Variants of an antibody Fv designed against HicA

Target, the HicA protein from Actinomycetes: MADKQLDGLLKDLESQGFTIERRSRGLFAYSPDRTKAPVAIHLTPSDHRSWLNMLSQLKRAGYIRKRK

Starting Fv, heavy and light variable domains: VH: QVQLQQSGPRLVRPSQTLSLTCAISGDSINKVGAEWSWIRQSPSRGLEWLGRTIRLSRWTNDYAVSVKSRITVNPDTSRNQFTLQLNSVTPEDTALYYCARAVLLDSVMVIVYWGQGTLVTVSS VL: QSALTQPASVSGSPGQSITISCTGTSSNIGGDGYVSWYQQHPDKAPKVLLYDVSKRLSGVSSRFSGSKSGNTASLTISGLQAEDQADYHCSSSDDNNYTVFGGGTKLTVL

The predicted pose of the binder on its target:
């Protein structure tokens, strides 16, 4: 269930020119704007606050949340 | 509980292709962020990471330089398994082969689940 | 040649502490690469003990501890017990995010 939500986010990020890379310290989303820092992707955000914090960081990197 | 069950031949002739299968139970291979690896062990080289396939937005593969020209790792989501193909084998490829799964612990990917191992002998 | 260098063997008596070293380079242990330690009993697959240098997997005894300094990581086993007799492997990640292993260390409990 959380996996569907995360899968949707990753595909949405990719559609906006982000790339998702596996690094030694987990997964990271890289903005098409090369001046932005990469954002850590949490595979199992166990609480709602962790998920929202990740989304906030993605928005700062240029992510535009899409409608349902 | 996640379990990895290996299968495949134990004897392969030089110049042939070594093929092994790793079947997963207790979880989906298609889980986002899942990392599925092949590792081999021999007395002369110890443990040697061969390569992996990773489920991100799509499947991506990474292979060790030493085998990159000969290796393929393929996920099979319909059968919940992944495979190793190693072409053009020589006796130097004789080893105990493991499949494995990494999980994310405290922001670090850690190889936690291992198959039972398959001893493959490459000999005439 | 293994990417990380470990001693081939180490021995100790019950109750003693022993340390197993694992030396790499600035592109793995000495850089931003993590360090993991695996225990392997005869005829069994490796089992992770420590990850990220010093963090114990759930259920692993506090007798196992880890550290790193520069290009060298260390596994220390205190209060050595007969069941600790096994092979021990270190691993790290390199600059390409590939996993690298040490050659392994055989621990004998005398």
């Amino acid at each position: 269930m959380a996996d569907k939500q995360l899968d949707g986010l990753l595909k949405d990020l990719e559609s906006q020119g982000f790339t998702i890379e596996r690094r030694s310290r987990g997964l990271f989303a890289y903005s098409p704007d090369r001046t932005k820092a990469p954002v850590a992707i949490h595979l199992t955000p166990s609480d709602h606050r962790s998920w929202l914090n990740m989304l906030s960081q993605l928005k700062r990197a240029g992510y535009i949340r899409k409608r349902k | 509980q996640v379990q990895l069950q290996q299968s495949g031949p134990r004897l392969v002739r030089p110049s042939q292709t070594l093929s092994l299968t790793c079947a997963i139970s207790g979880d989906s291979i298609n889980k986002v962020g899942a990392e599925w690896s092949w590792i081999r062990q021999s007395p002369s080289r110890g443990l040697e990471w061969l390569g992996r396939t990773i489920r991100l937005s799509r499947w991506t593969n990474d292979y060790a330089v030493s085998v990159k020209s000969r290796i393929t790792v393929n996920p099979d989501t319909s059968r919940n398994q992944f495979t190793l193909q190693l072409n053009s084998v020589t006796p130097e490829d004789t080893a105990l082969y493991y499949c494995a799964r990494a999980v994310l612990l405290d922001s670090v990917m850690v190889i936690v689940y291992w198959g039972q191992g398959t001893l493959v002998t490459v000999s005439s | 040649q293994s990417a990380l260098t470990q001693p081939a063997s180490v021995s100790g008596s019950p109750g003693q502490s022993i340390t197993i070293s694992c030396t790499g380079t600035s592109s793995n242990i000495g850089g931003d690469g993590y360090v993991s330690w695996y225990q392997q009993h005869p005829d069994k697959a490796p089992k992770v003990l420590l990850y990220d240098v010093s963090k114990r997997l759930s259920g692993v005894s506090s007798r196992f501890s880890g550290s790193k300094s520069g290009n060298t990581a260390s596994l220390t086993i205190s209060g050595l017990q007969a069941e600790d007799q096994a092979d021990y492997h270190c691993s790290s990640s390199d600059d390409n995010n590939y996993t690298v292993f040490g050659g392994g260390t055989k621990l004998t409990v005398l």

Binder residues carry the prefix H: for the heavy chain or L: for the light chain, and target residues have no prefix. Numbering runs sequentially along each chain. The site comprises a helix face (D3, L6, D7, L10, K11, E14), strand residues (I20, E21, R22, L27), the loop from R23 to G26, and L43 in a separate loop. The heavy chain meets all of these elements, while the light chain lies along R22 to R25. All structures and binding outcomes here come from computation, not experiment. Each round tests replacements on the baseline, meaning the best design up to that point.

Round 1. With H:L104K/H:M109Q in CDR-H3, predicted affinity falls. In the baseline, H:L104 rests against L43 and H:M109 against R22. The variant cannot be placed reliably on the target, so its contacts are unknown. Both replacements trade a hydrophobic side chain for a charged or polar one, which may spoil the packing, but their effects cannot be separated. Neither is kept.

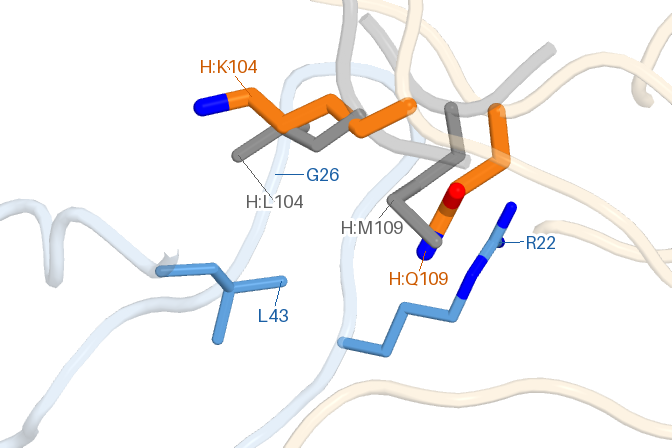
H:L104K/H:M109Q near R22, G26 and L43, with old side chains in gray, new ones in orange and target residues in blue. These views use one predicted model apiece and draw its polar contacts as dashes; the text counts only contacts that most of the models share.

Round 2. H:K31R in CDR-H1 leaves predicted affinity essentially unchanged. Lysine only grazes D3 on the helix, and arginine does the same. The positive charge is preserved, and the larger group finds no firmer contact. The baseline keeps H:K31.

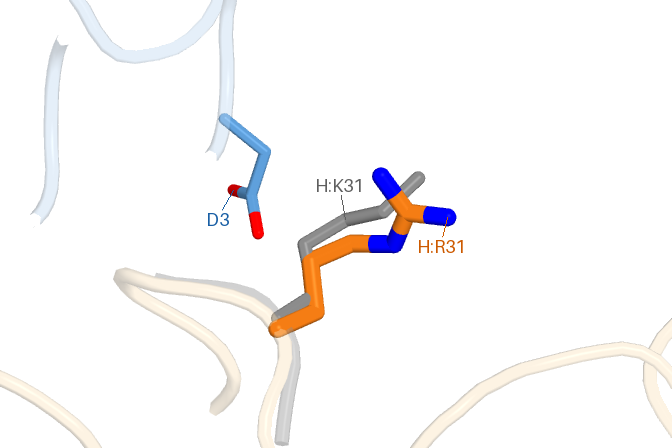
H:K31R beside target residue D3.

Round 3. L:S93H in CDR-L3 is predicted to be tolerated, without benefit. Serine has a marginal contact with S24, whereas histidine makes no consistent contact with the target. Nearby, L:N97 loses its hydrogen bond to the S24 backbone, apparently at little cost. The replacement is not carried forward.

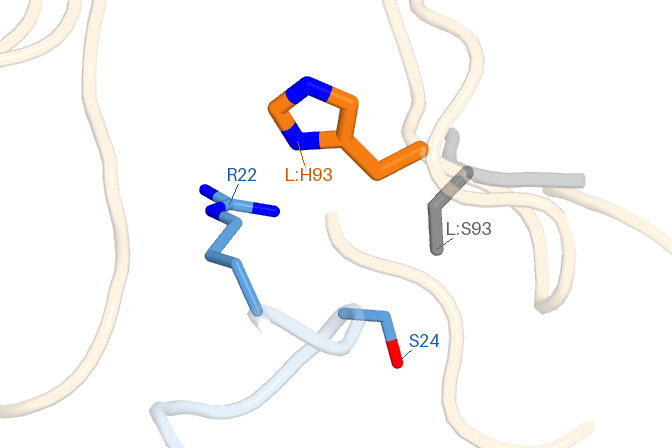
L:S93H with target residues R22 and S24.

Round 4. With H:S107T in CDR-H3, the modelled interaction stays about as strong. Serine and threonine both form a main-chain hydrogen bond with the backbone of G26. That bond uses no side-chain atoms, which probably explains why an added methyl group matters little. The baseline stands.

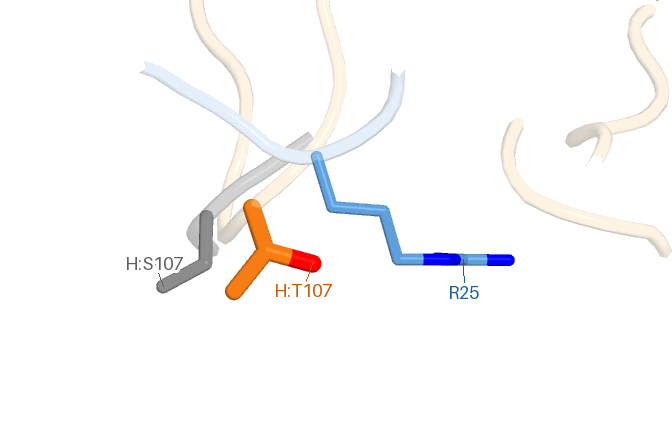
H:S107T near target residue R25.

Round 5. H:V108T, at the next CDR-H3 position, is predicted neither to boost nor to diminish binding. Valine lies against R25, and the similarly shaped threonine hydrogen-bonds to it instead. Meanwhile, the backbone bond between H:S107 and G26 disappears, so gain and loss may offset each other. Valine is retained.

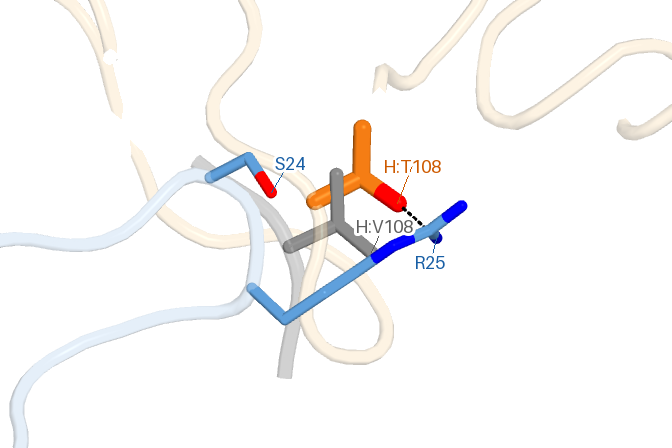
H:V108T with target residues S24 and R25.

Round 6. After H:S107E, predicted affinity holds level. Glutamate keeps the main-chain bond to G26 but forms no salt bridge, despite the arginines in this target loop. Together with round 4, this suggests that the side chain at this position contributes little. The baseline is unchanged.

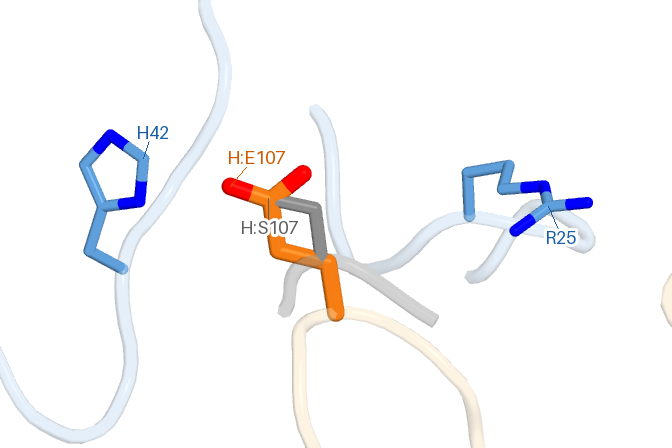
H:S107E with target residues R25 and H42.

Round 7. H:S57N/L:N97Y, spanning CDR-H2 and CDR-L3, is predicted to diminish binding. In the baseline, H:S57 sits against L10 and K11 and hydrogen-bonds to E14, while L:N97 touches R23 and hydrogen-bonds to the backbone of R22 and S24. No dependable model of the variant complex emerges. Either larger side chain could disturb its local fit, but the pair does not reveal which is responsible. Both are dropped.

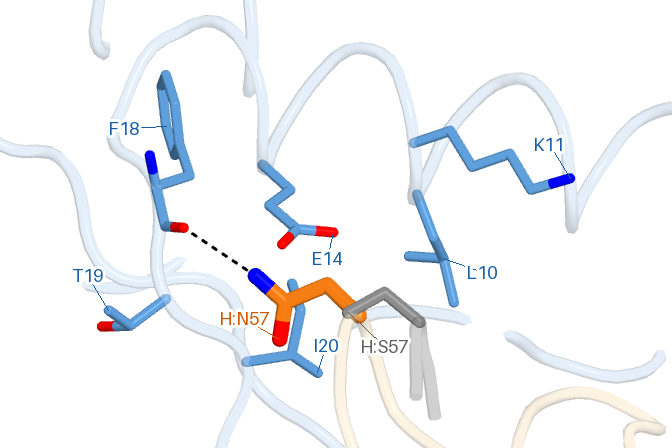
H:S57N among target residues including L10, K11, E14 and I20.

Round 8. H:R52K in CDR-H2 makes no appreciable difference to predicted affinity. The arginine holds a positive charge close to R22, and the lysine has no stable contact with the target. Any relief of repulsion may be cancelled by losses elsewhere, since H:I54 no longer meets R22 and H:S107 loses its backbone bond to G26. H:R52 stays.

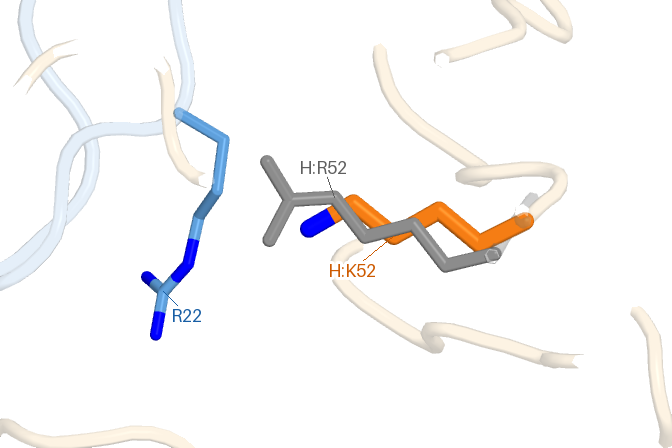
H:R52K beside target residue R22.

Round 9. With L:N97D in CDR-L3, predicted affinity rises. Asparagine touches R23 and hydrogen-bonds to the target backbone on either side of it. Aspartate keeps the contact with R23 and the bond to the S24 backbone, and adds a salt bridge to R23 along with packing and a further hydrogen bond to S24. A negative charge with almost no change in size plausibly suits this basic loop, and the design improves even though the bond between H:S107 and G26 is lost. This variant becomes the baseline.

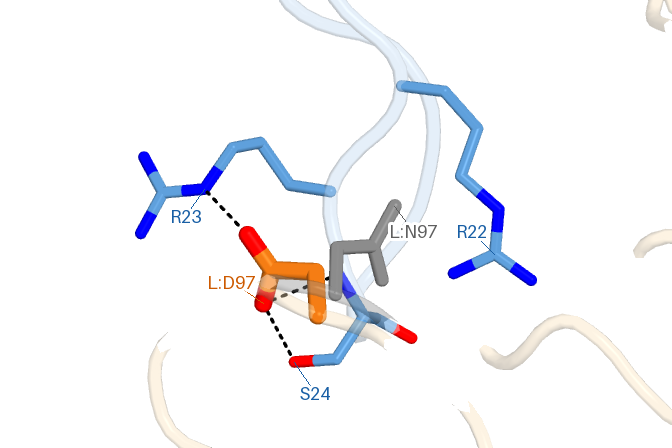
L:N97D with target residues R22, R23 and S24.

Round 10. H:L56D in CDR-H2 is predicted to be severely damaging. Leucine nestles against I20 and L27, a hydrophobic patch on the target strands, and the aspartate variant has no trustworthy bound arrangement. A likely reason is that aspartate removes nonpolar packing and puts a charge where shedding water is costly. The baseline keeps leucine.

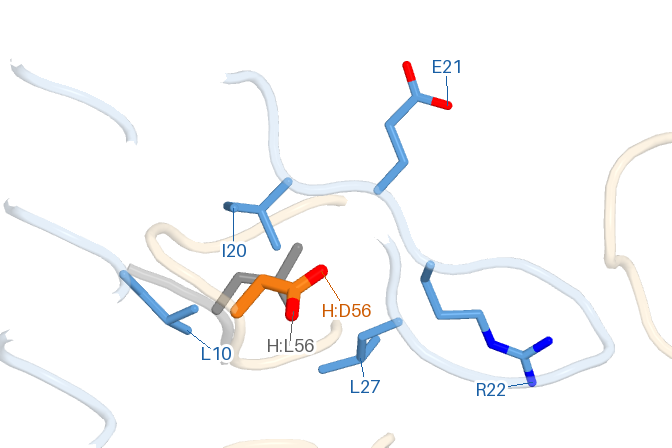
H:L56D laid onto the earlier design's pose, with target residues L10, I20, E21, R22 and L27.

Round 11. With H:E35Y in CDR-H1, the modelled interaction gets much weaker. Glutamate forms a salt bridge with R22, but the variant's placement is too uncertain to assign contacts to tyrosine. A bulky neutral ring cannot replace that charge pairing, and its introduction may leave R22 uncompensated near the positive H:R52. The replacement is discarded.

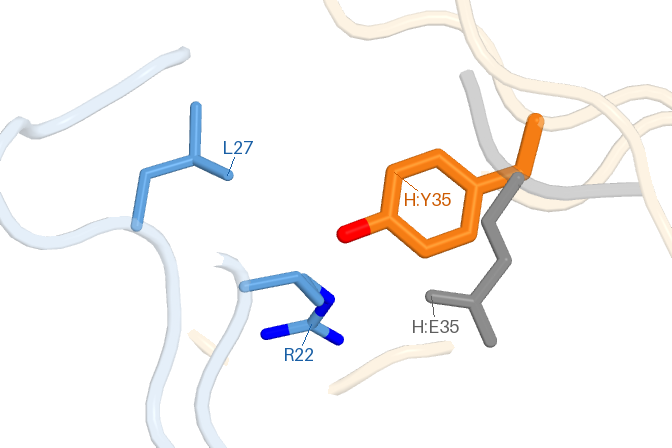
H:E35Y with target residues R22 and L27.

Round 12. L:Y34P in CDR-L1 is predicted to boost binding greatly. Tyrosine and proline both rest against S24, so the contact at this position does not itself explain the result. The gains appear elsewhere: H:M109 now touches S24 and forms a backbone-to-backbone hydrogen bond with it, and L:D32 makes a salt bridge to R25. The smaller, more rigid proline may reshape CDR-L1 or let the target loop settle closer to both chains. It joins L:N97D in the baseline.

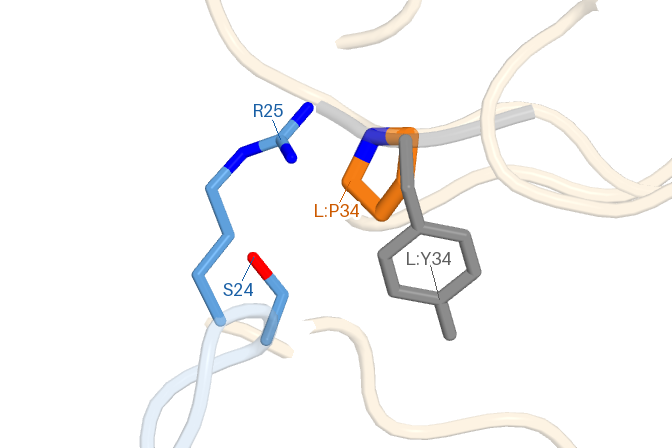
L:Y34P with target residues S24 and R25.

Round 13. With H:I54T/H:S57V in CDR-H2, the modelled interaction gets stronger. Threonine lies against R22, as isoleucine does. Valine gives up serine's hydrogen bond to E14 and its contact with K11, and packs against L10 and E14. Around them, H:L56 gains contact with E21 and H:R55 is no longer close to the like-charged K11, while H:V32 stops packing against D3 and L:D97 loses a backbone hydrogen bond with R22. A better nonpolar fit to the helix and less repulsion could account for the gain, although neither replacement is tested alone. Both enter the baseline.

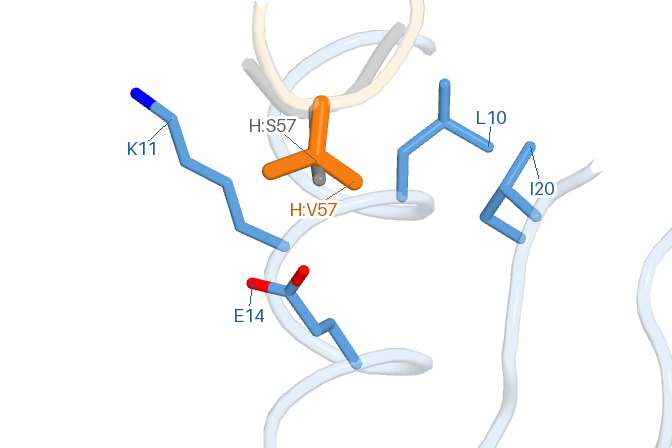
H:S57V with target residues L10, K11, E14 and I20.

Round 14. On making H:K31Q/H:V32N in CDR-H1, predicted affinity falls. Glutamine, like lysine, only brushes D3. Valine covers L6, D7 and L10, whereas asparagine lies against D3, L6 and D7 and hydrogen-bonds to both the side chain and backbone of D3. These polar bonds may fail to repay the lost hydrophobic contact with L10. The contacts point toward H:V32N, but an effect of removing the charge of H:K31 cannot be excluded. The pair is not kept.

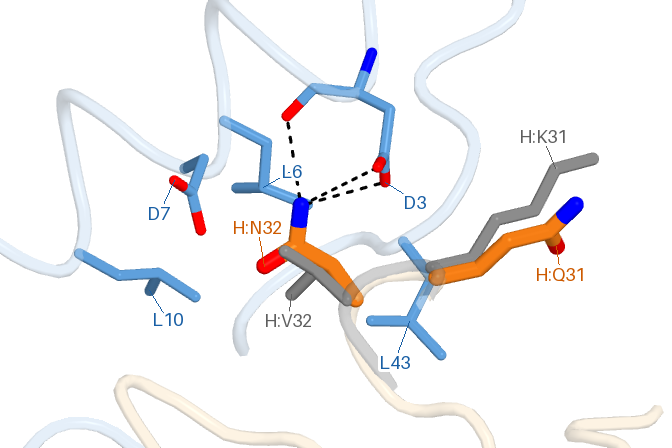
H:K31Q/H:V32N with target residues D3, L6, D7, L10 and L43.

Round 15. H:L56Y in CDR-H2 is predicted to diminish binding sharply. Leucine contacts I20, E21 and L27, while tyrosine keeps I20 and L27 but meets R22 in place of E21. H:T54 loses its packing with R22, and H:M109 its packing with S24. H:R55 is again close to K11, and restored contacts of H:V32 with D3 and L:D97 with R22 do not compensate. The ring appears too large for this spot and may displace its neighbours. Together with round 10, this suggests that both size and hydrophobicity matter here. Leucine remains.

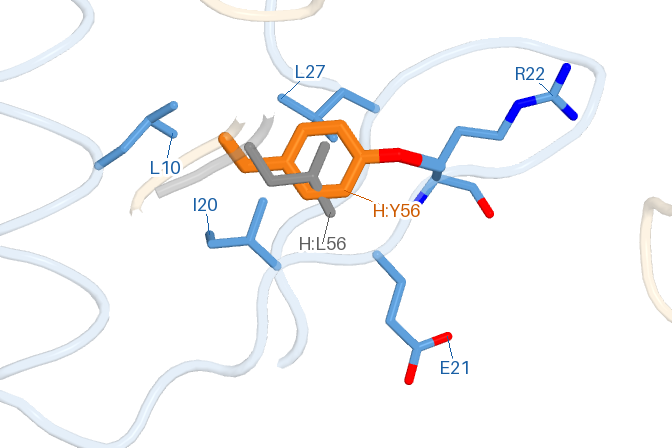
H:L56Y with target residues L10, I20, E21, R22 and L27.

The best design overall is that of round 13, which carries H:I54T/H:S57V/L:Y34P/L:N97D. Its predicted affinity is far above that of the starting Fv, and its interface is modelled with confidence.

Final Fv: VH: QVQLQQSGPRLVRPSQTLSLTCAISGDSINKVGAEWSWIRQSPSRGLEWLGRTTRLVRWTNDYAVSVKSRITVNPDTSRNQFTLQLNSVTPEDTALYYCARAVLLDSVMVIVYWGQGTLVTVSS VL: QSALTQPASVSGSPGQSITISCTGTSSNIGGDGPVSWYQQHPDKAPKVLLYDVSKRLSGVSSRFSGSKSGNTASLTISGLQAEDQADYHCSSSDDNDYTVFGGGTKLTVL

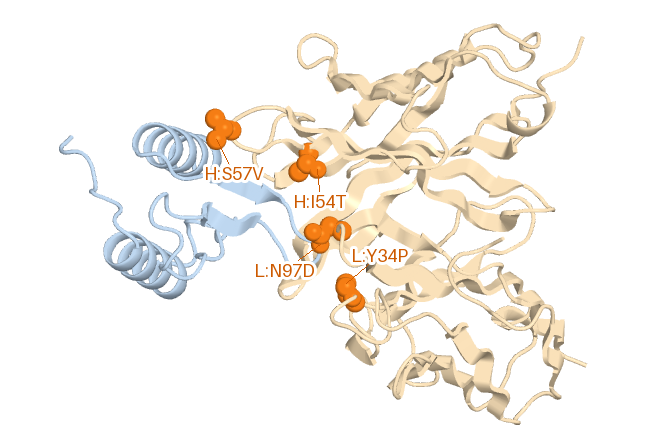
The whole final complex, with the target in pale blue, the binder in pale orange and side chains that differ from the start as orange spheres.

Against this site on HicA, the predictions favor acidic side chains facing the target's arginines: H:E35 at R22, L:D97 at R23, and L:D32 and L:D52 at R25. On the helix the charges are reversed, with H:R55 pairing with D7 and H:R58 with E14, although no round replaces these binder residues. The nonpolar surfaces call for aliphatic side chains of modest size, above all H:L56 against I20 and L27. At S24, the compact L:P34 is strongly preferred to tyrosine. Paired replacements give less direct support to H:V32 and H:V57 on the helix, H:T54 at R22, H:L104 at L43, and H:M109 at R22 and S24.

The predictions argue most clearly against an acid or a large aromatic ring in place of H:L56, and against exchanging H:E35 for a bulky neutral residue. They also counsel caution in making H:V32, H:L104 or H:M109 polar, since added hydrogen bonds do not by themselves raise predicted affinity. H:K31, H:R52, H:S107, H:V108 and L:S93 accept the replacements tried, with no predicted gain.